# Mutations in a minibinder designed against ribonuclease VapC

The target is the ribonuclease VapC from Rhizobiaceae. Its binding site spans helical surfaces and adjoining loops, with hydrophobic side chains lying among charged ones.

Target sequence: MRFMLDTNIVSAIVRDPRGKVFERLAEVGEQNVFISIITHGEVWYGVKKNGSEELARKVAAVTRRFYVAPLNLPVDQRYADIRQALRQGKNIGPNDLWIAAHALVLDAVLVTNNESEFSRVPGLKIENWLR

Starting 65-residue minibinder: MDEFVKKLNPKQLKLFKRFKKFYPRLSREFLNIYLDYLDEEDKEFIEEVWAKLDEFQKEKRKRNQ

Backbone model:
Amino acid sequence: MRFMLDTNIVSAIVRDPRGKVFERLAEVGEQNVFISIITHGEVWYGVKKNGSEELARKVAAVTRRFYVAPLNLPVDQRYADIRQALRQGKNIGPNDLWIAAHALVLDAVLVTNNESEFSRVPGLKIENWLR
Amino acid sequence: MDEFVKKLNPKQLKLFKRFKKFYPRLSREFLNIYLDYLDEEDKEFIEEVWAKLDEFQKEKRKRNQ
């Protein structure tokens, strides 16, 4: 079973490695955990926007432990399907929609604290390691 | 190890139990990330715990060979 961490979960690790996230990471095995290239970009944008050298060092130390999955076909088709399916509801953030599609194509569990948004995505497996 | 744990004050026992949830399953790099968030006193204590756990694991392997 593979686990894809969203931006908020990666940021939580970097900001405050509380026991719950690290406990779950230890339980599932860090080799089974990875991130989307979308998440990697969002985390580094946060550093570029408001980060210190210390924050940059911490982000690098954490993210280098994870495989960064590229966006390949058919993530584009899954993205389009999800966007169409959810057109008549509360907007899902554009990057979150790509992350959901990415997790579905890779048959991964998405780890997020934004359960209300992602639970709307049909077939998406979700865990919340902050709860 | 049992005698070491029996001597811990309540704060130390909490830190020990929490660290045991990570060791040895997390890589040394992730364990160091966790330690960087501790104040110096707690970091020094957990470094001692880590060394003792490493020795315990090493002795356990010797007995099993």
């Amino acid at each position: 079973m593979r686990f894809m961490l969203d931006t908020n979960i990666v940021s939580a690790i970097v900001r405050d490695p509380r026991g719950k996230v690290f406990e779950r990471l230890a339980e599932v095995g860090e080799q089974n955990v990875f991130i989307s290239i979308i998440t990697h970009g969002e985390v580094w944008y946060g550093v570029k926007k408001n980060g210190s050298e210390e924050l940059a060092r911490k982000v690098a130390a954490v993210t280098r432990r994870f495989y960064v999955a590229p966006l390949n076909l058919p993530v584009d088709q899954r993205y389009a399907d999800i966007r169409q399916a959810l057109r008549q509801g509360k907007n899902i953030g554009p990057n979150d929609l790509w992350i959901a599609a990415h997790a579905l194509v890779l048959d991964a569990v998405l780890v997020t604290n934004n359960e209300s948004e992602f639970s709307r995505v049909p077939g998406l497996k979700i865990e919340n390691w902050l709860r | 190890m049992d005698e070491f744990v029996k001597k811990l004050n309540p704060k130390q026992l909490k830190l020990f139990k929490r660290f045991k949830k990570f060791y040895p399953r997390l890589s040394r790099e992730f364990l160091n990330i966790y330690l960087d968030y501790l104040d110096e006193e707690d970091k020094e204590f957990i470094e001692e715990v880590w060394a003792k756990l490493d020795e315990f694991q090493k002795e356990k392997r010797k007995r099993n060979q």

All structures and outcomes are computed predictions of the interface, not measurements. Each design is compared with the baseline, the best design up to that point. Mutations always refer to the binder.

## R18K

R18K improves predicted binding and is carried forward. The original arginine, in helix 2, only grazes target Arg18 and Gly19. Lysine hydrogen-bonds to the backbone of target Arg18 and forms a salt bridge with target Glu23, while binder Tyr37 gains a backbone hydrogen bond to target Arg18. The charge is unchanged, so the shorter side chain probably places it better.

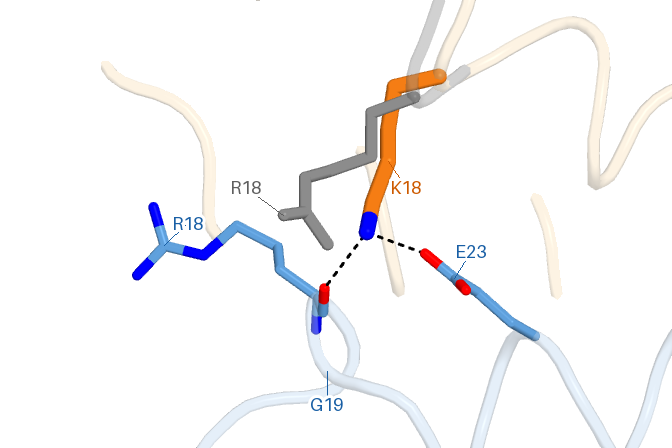
R18K beside target Arg18, Gly19 and Glu23, with the old side chain gray, the new one orange and target residues blue. Dashes in these pictures mark polar contacts in a single prediction; some don't hold up in repeat predictions, and the text doesn't count them.

## F22L

With F22L in place, the target is predicted to be engaged less well than by the baseline. The helix 2 phenylalanine rests against target Phe22 and Glu23, whereas leucine merely brushes target Phe22 and Ala26. Binder Lys18 and Lys21 also lose their salt bridges to Glu23, suggesting that the ring helps seat the helix.

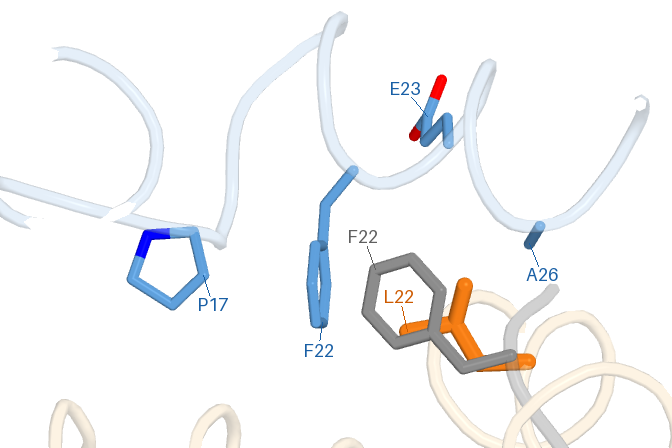
F22L with target Pro17, Phe22, Glu23 and Ala26.

## L35V

The L35V variant performs worse than the baseline in the prediction. Leu35, in helix 3, has no persistent target contact, yet the variant cannot be placed reliably. The contacts do not explain this, although valine's lower helix propensity may contribute.

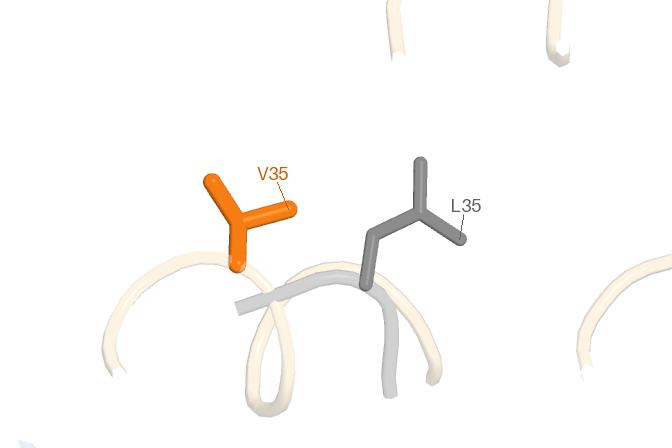
L35V, with no target residue near enough to draw.

## L26Y

L26Y sharply impairs predicted binding. Leu26, in the loop between helices 2 and 3, fits against target Phe22, Leu25 and Ala26. No reliable complex emerges with tyrosine, whose larger, polar-tipped ring may not fit this hydrophobic patch.

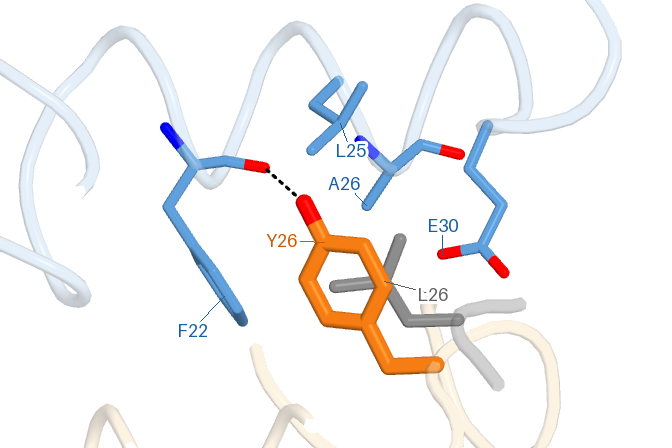
L26Y with target Phe22, Leu25, Ala26 and Glu30.

## Y37L

With Y37L in place, modelled engagement is far poorer than the baseline's. Tyr37, in helix 3, lies along target Arg15 through Arg18, touches target Lys58, and hydrogen-bonds to target Val14 and Arg18. Leucine lacks the ring and hydroxyl, and the variant's placement is uncertain. In this background it apparently cannot replace what tyrosine supplies.

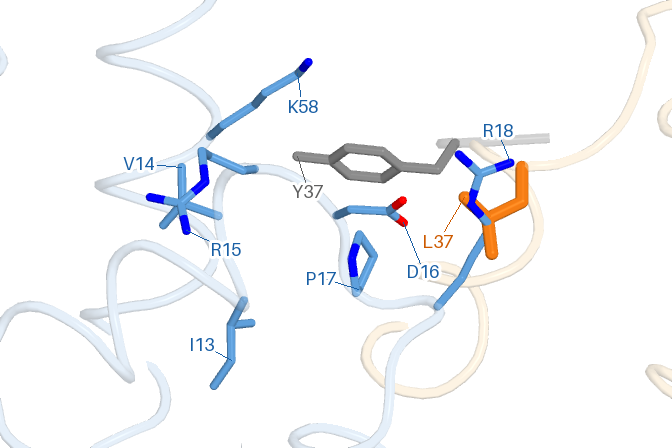
Y37L laid onto the earlier pose, with target Ile13 through Arg18 and Lys58.

## Q57F

The Q57F variant is predicted to perform worse than the baseline. Neither side chain at this helix 4 position holds a contact with the target. Binder Lys21 nevertheless loses its salt bridge to target Glu23, and binder Leu26 leaves target Leu25. The effect seems indirect, and its cause is unclear.

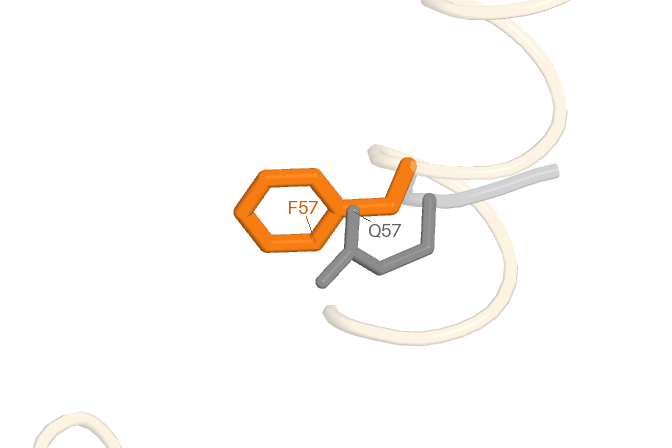
Q57F, with the old binder laid onto the new pose and no target residue near enough to draw.

## K14E/F22L/K43R

K14E/F22L/K43R weakens predicted binding and leaves the binding mode uncertain. Lys14 in helix 2 and Lys43 in helix 4 have no lasting target contacts, while binder Phe22 meets target Phe22 and Glu23. F22L is unfavorable alone and plausibly contributes, but the other mutations are not tested separately.

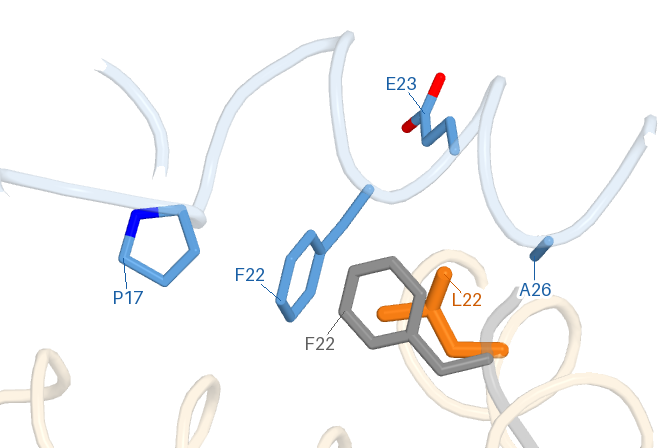
The F22L mutation with target Pro17, Phe22, Glu23 and Ala26.

## S27D

With S27D in place, predicted engagement falls far below the baseline. The loop residue Ser27 hydrogen-bonds to target Glu30 through both backbone and side chain, and also to target Arg65. The variant has no dependable placement. Aspartate probably removes a hydrogen-bond donor while bringing negative charge against Glu30.

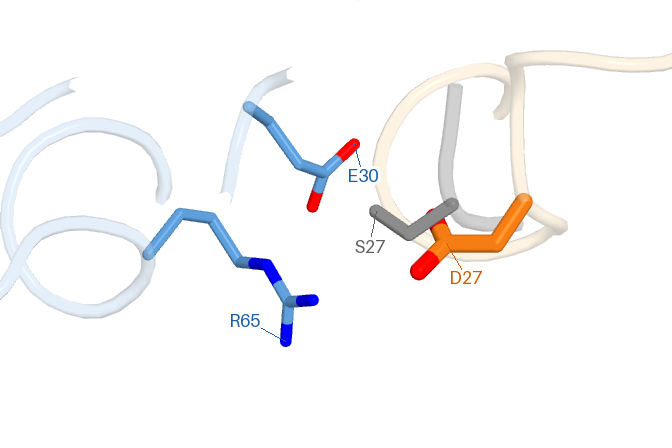
S27D laid onto the earlier pose, with target Glu30 and Arg65.

## N9T/K21F/Y37L

The N9T/K21F/Y37L variant performs far better than the baseline in the prediction, and all three mutations are carried forward. Loop position 9 stays out of the interface. In helix 2, Phe21 gives up lysine's salt bridge to target Glu23 and lies against target Ala26 and Glu27. Leu37 exchanges tyrosine's hydrogen bonds for packing along target Val14 through Pro17 and Phe22.

Binder Phe22, Leu26 and Phe30 additionally reach target Ala26, Glu30 and Ile13, respectively, although some contacts go, including the bond from binder Ser27 to target Arg65. Broader nonpolar packing may explain the gain, but no single mutation can be credited. Y37L alone is strongly unfavorable, so its effect depends on its companions.

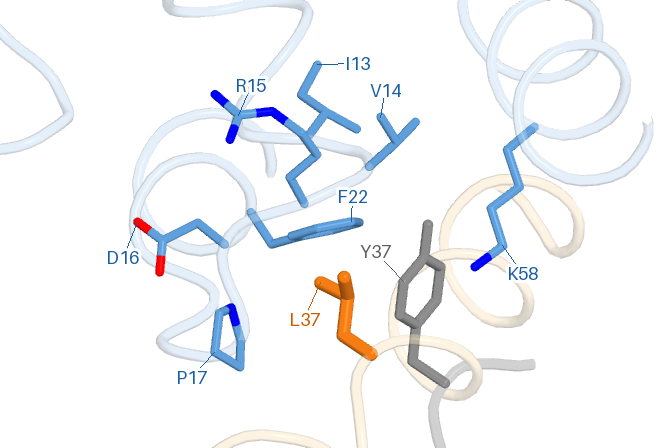
The Y37L mutation with target Ile13 through Pro17, Phe22 and Lys58.

## R25A/L26G/S27T

R25A/L26G/S27T greatly impairs predicted binding, with no reliable complex obtained. In the baseline, Arg25 of helix 2 touches target Ala26, Leu26 covers the hydrophobic patch, and Ser27 bonds to target Glu30. Alanine and glycine remove packing surface, glycine may loosen the loop, and threonine adds branching. Their contributions cannot be separated.

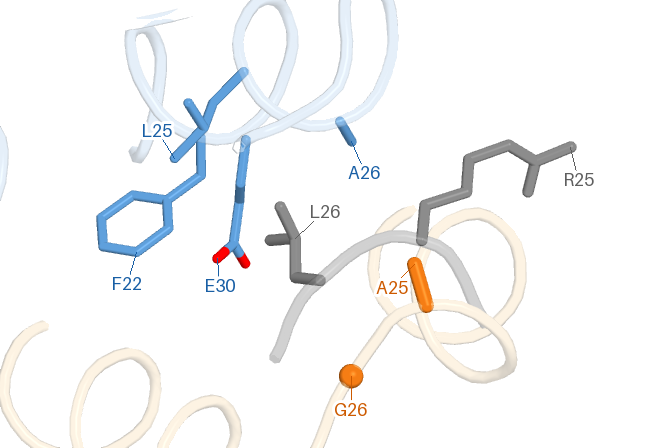
L26G and R25A laid onto the earlier pose, with target Phe22, Leu25, Ala26 and Glu30.

## F30M

With F30M in place, the target is predicted to be engaged better than by the baseline, and the mutation is kept. Methionine, in helix 3, retains phenylalanine's contacts with target Phe22, Leu25, Glu30 and Arg65, but drops those with Ile13, Val62 and Phe66. Binder Ser27 regains its hydrogen bond to Arg65. A flexible hydrophobic chain may let the neighboring loop settle better despite touching less of the target.

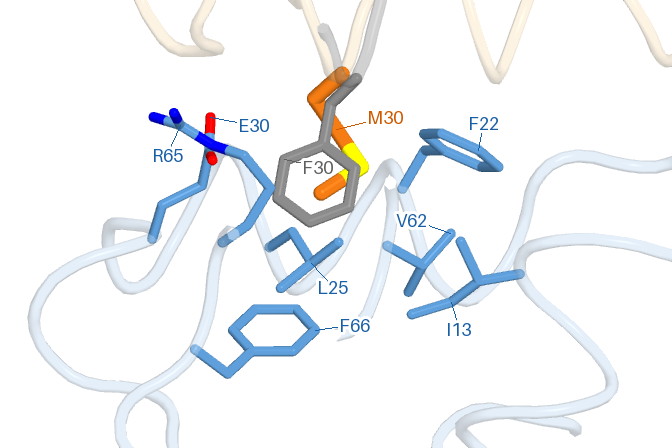
F30M with target Ile13, Phe22, Leu25, Glu30, Val62, Arg65 and Phe66.

## L26K/E29H/I33V

The L26K/E29H/I33V variant is predicted to perform far worse than the baseline, and its position on the target is unresolved. Lysine puts charge where Leu26 meets a largely hydrophobic surface. In helix 3, histidine removes the acid that pairs with target Arg65, and valine shortens a side chain touching target Phe22, Ala61 and Val62. Any of these could contribute.

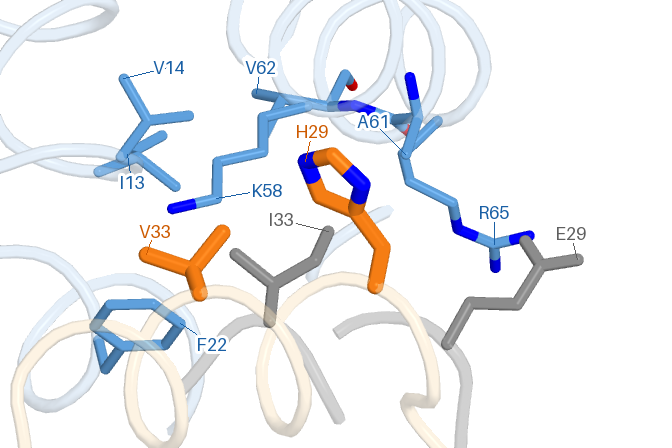
E29H and I33V laid onto the earlier pose, with target residues including Phe22, Ala61, Val62 and Arg65.

## I33T

I33T severely weakens predicted binding, and no trustworthy complex results. Isoleucine sits against target Phe22, Ala61 and Val62. Threonine keeps the branching but is smaller and polar, so it probably fills this nonpolar site poorly.

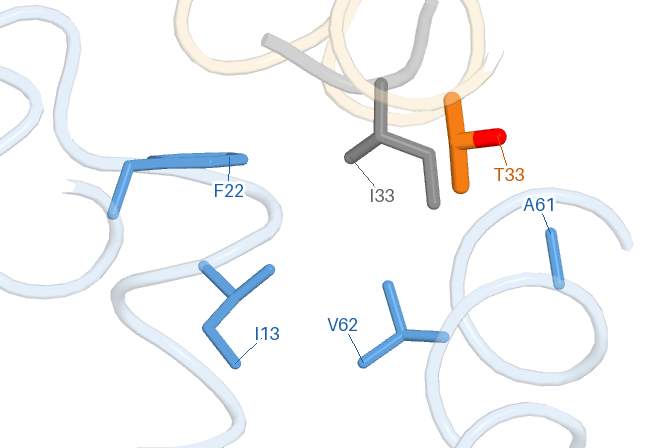
I33T laid onto the earlier pose, with target Ile13, Phe22, Ala61 and Val62.

## Y34F

With Y34F in place, modelled engagement is much worse than the baseline's. The helix 3 ring still meets target Phe22 and now also Pro17. However, binder Ile33 loses target Phe22 and Val62, binder Leu26 loses target Glu30, and binder Lys11 approaches the like-charged target Arg18, though binder Leu15 and Lys18 gain packing there. Removing the hydroxyl appears to shift the binder, for reasons the contacts leave open.

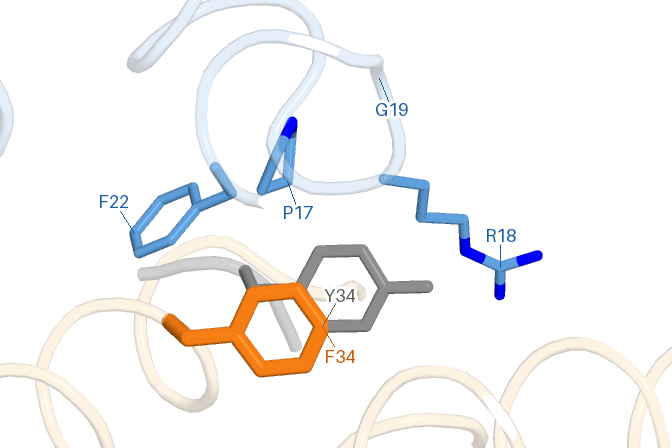
Y34F with target Pro17, Arg18, Gly19 and Phe22.

## D2T

The D2T variant performs far worse than the baseline in the prediction and cannot be positioned with confidence. Asp2, in helix 1, has no regular contact with the target, so the interface offers no explanation. Aspartate can stabilize the start of a helix, but that role is conjecture here.

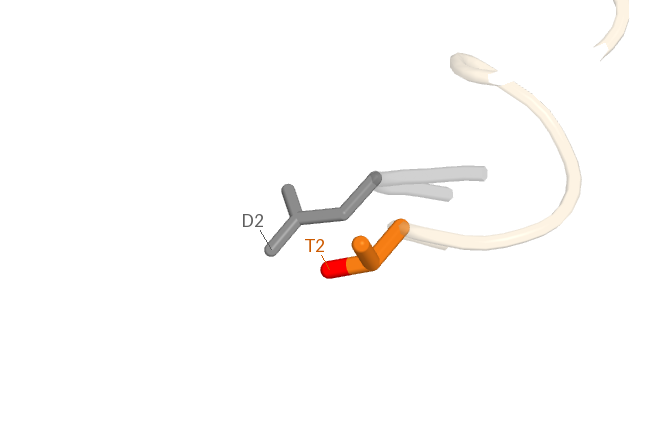
D2T, with no target residue near enough to draw.

## E29Q

E29Q impairs predicted binding. Glutamine still lies against target Arg65 but cannot form glutamate's salt bridge, suggesting that the charge matters. Binder Leu26 and Ile33 also lose target Phe22, and binder Lys11 moves near the similarly charged target Arg18.

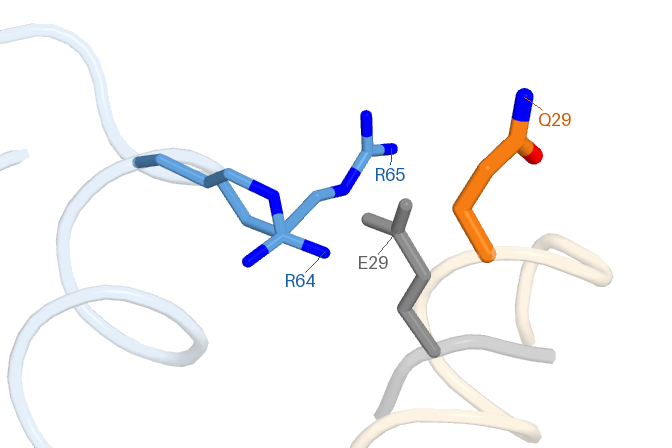
E29Q with target Arg64 and Arg65.

## Final design and preferences of the target

The best design carries N9T/R18K/K21F/F30M/Y37L. It is predicted to bind far better than the starting design, and its interface is modelled with confidence.

Final sequence: MDEFVKKLTPKQLKLFKKFKFFYPRLSREMLNIYLDLLDEEDKEFIEEVWAKLDEFQKEKRKRNQ

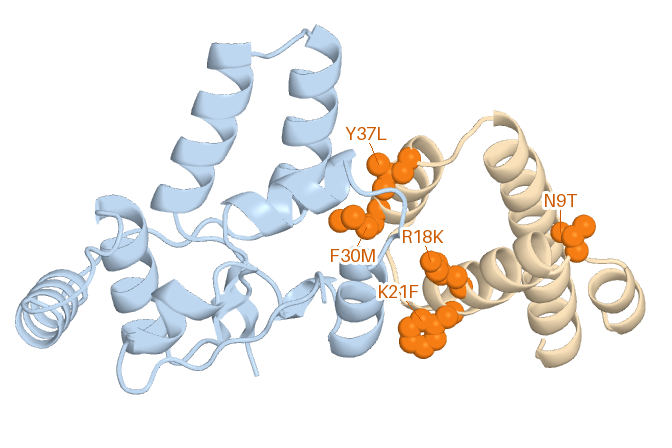
The final complex, with the target pale blue, the binder pale orange and side chains that differ from the start as orange spheres.

The predictions favor a hydrophobic cluster around target Phe22: phenylalanine at binder position 22, leucine at 26, methionine at 30, isoleucine at 33 and tyrosine, with its hydroxyl, at 34. Binder Phe21 and Leu37 extend this surface, but are supported only in combination with each other and Thr9.

Around the cluster, the predictions favor binder Lys18 for target Glu23 and the Arg18 backbone, binder Ser27 for target Glu30 and Arg65, and binder Glu29 for target Arg65. They argue against a smaller side chain at 22, a bulky ring at 26, an acid at 27, a neutral residue at 29 and polarity at 33. Positions outside the interface also call for care, since the single mutations at 2, 35 and 57 all lower predicted binding.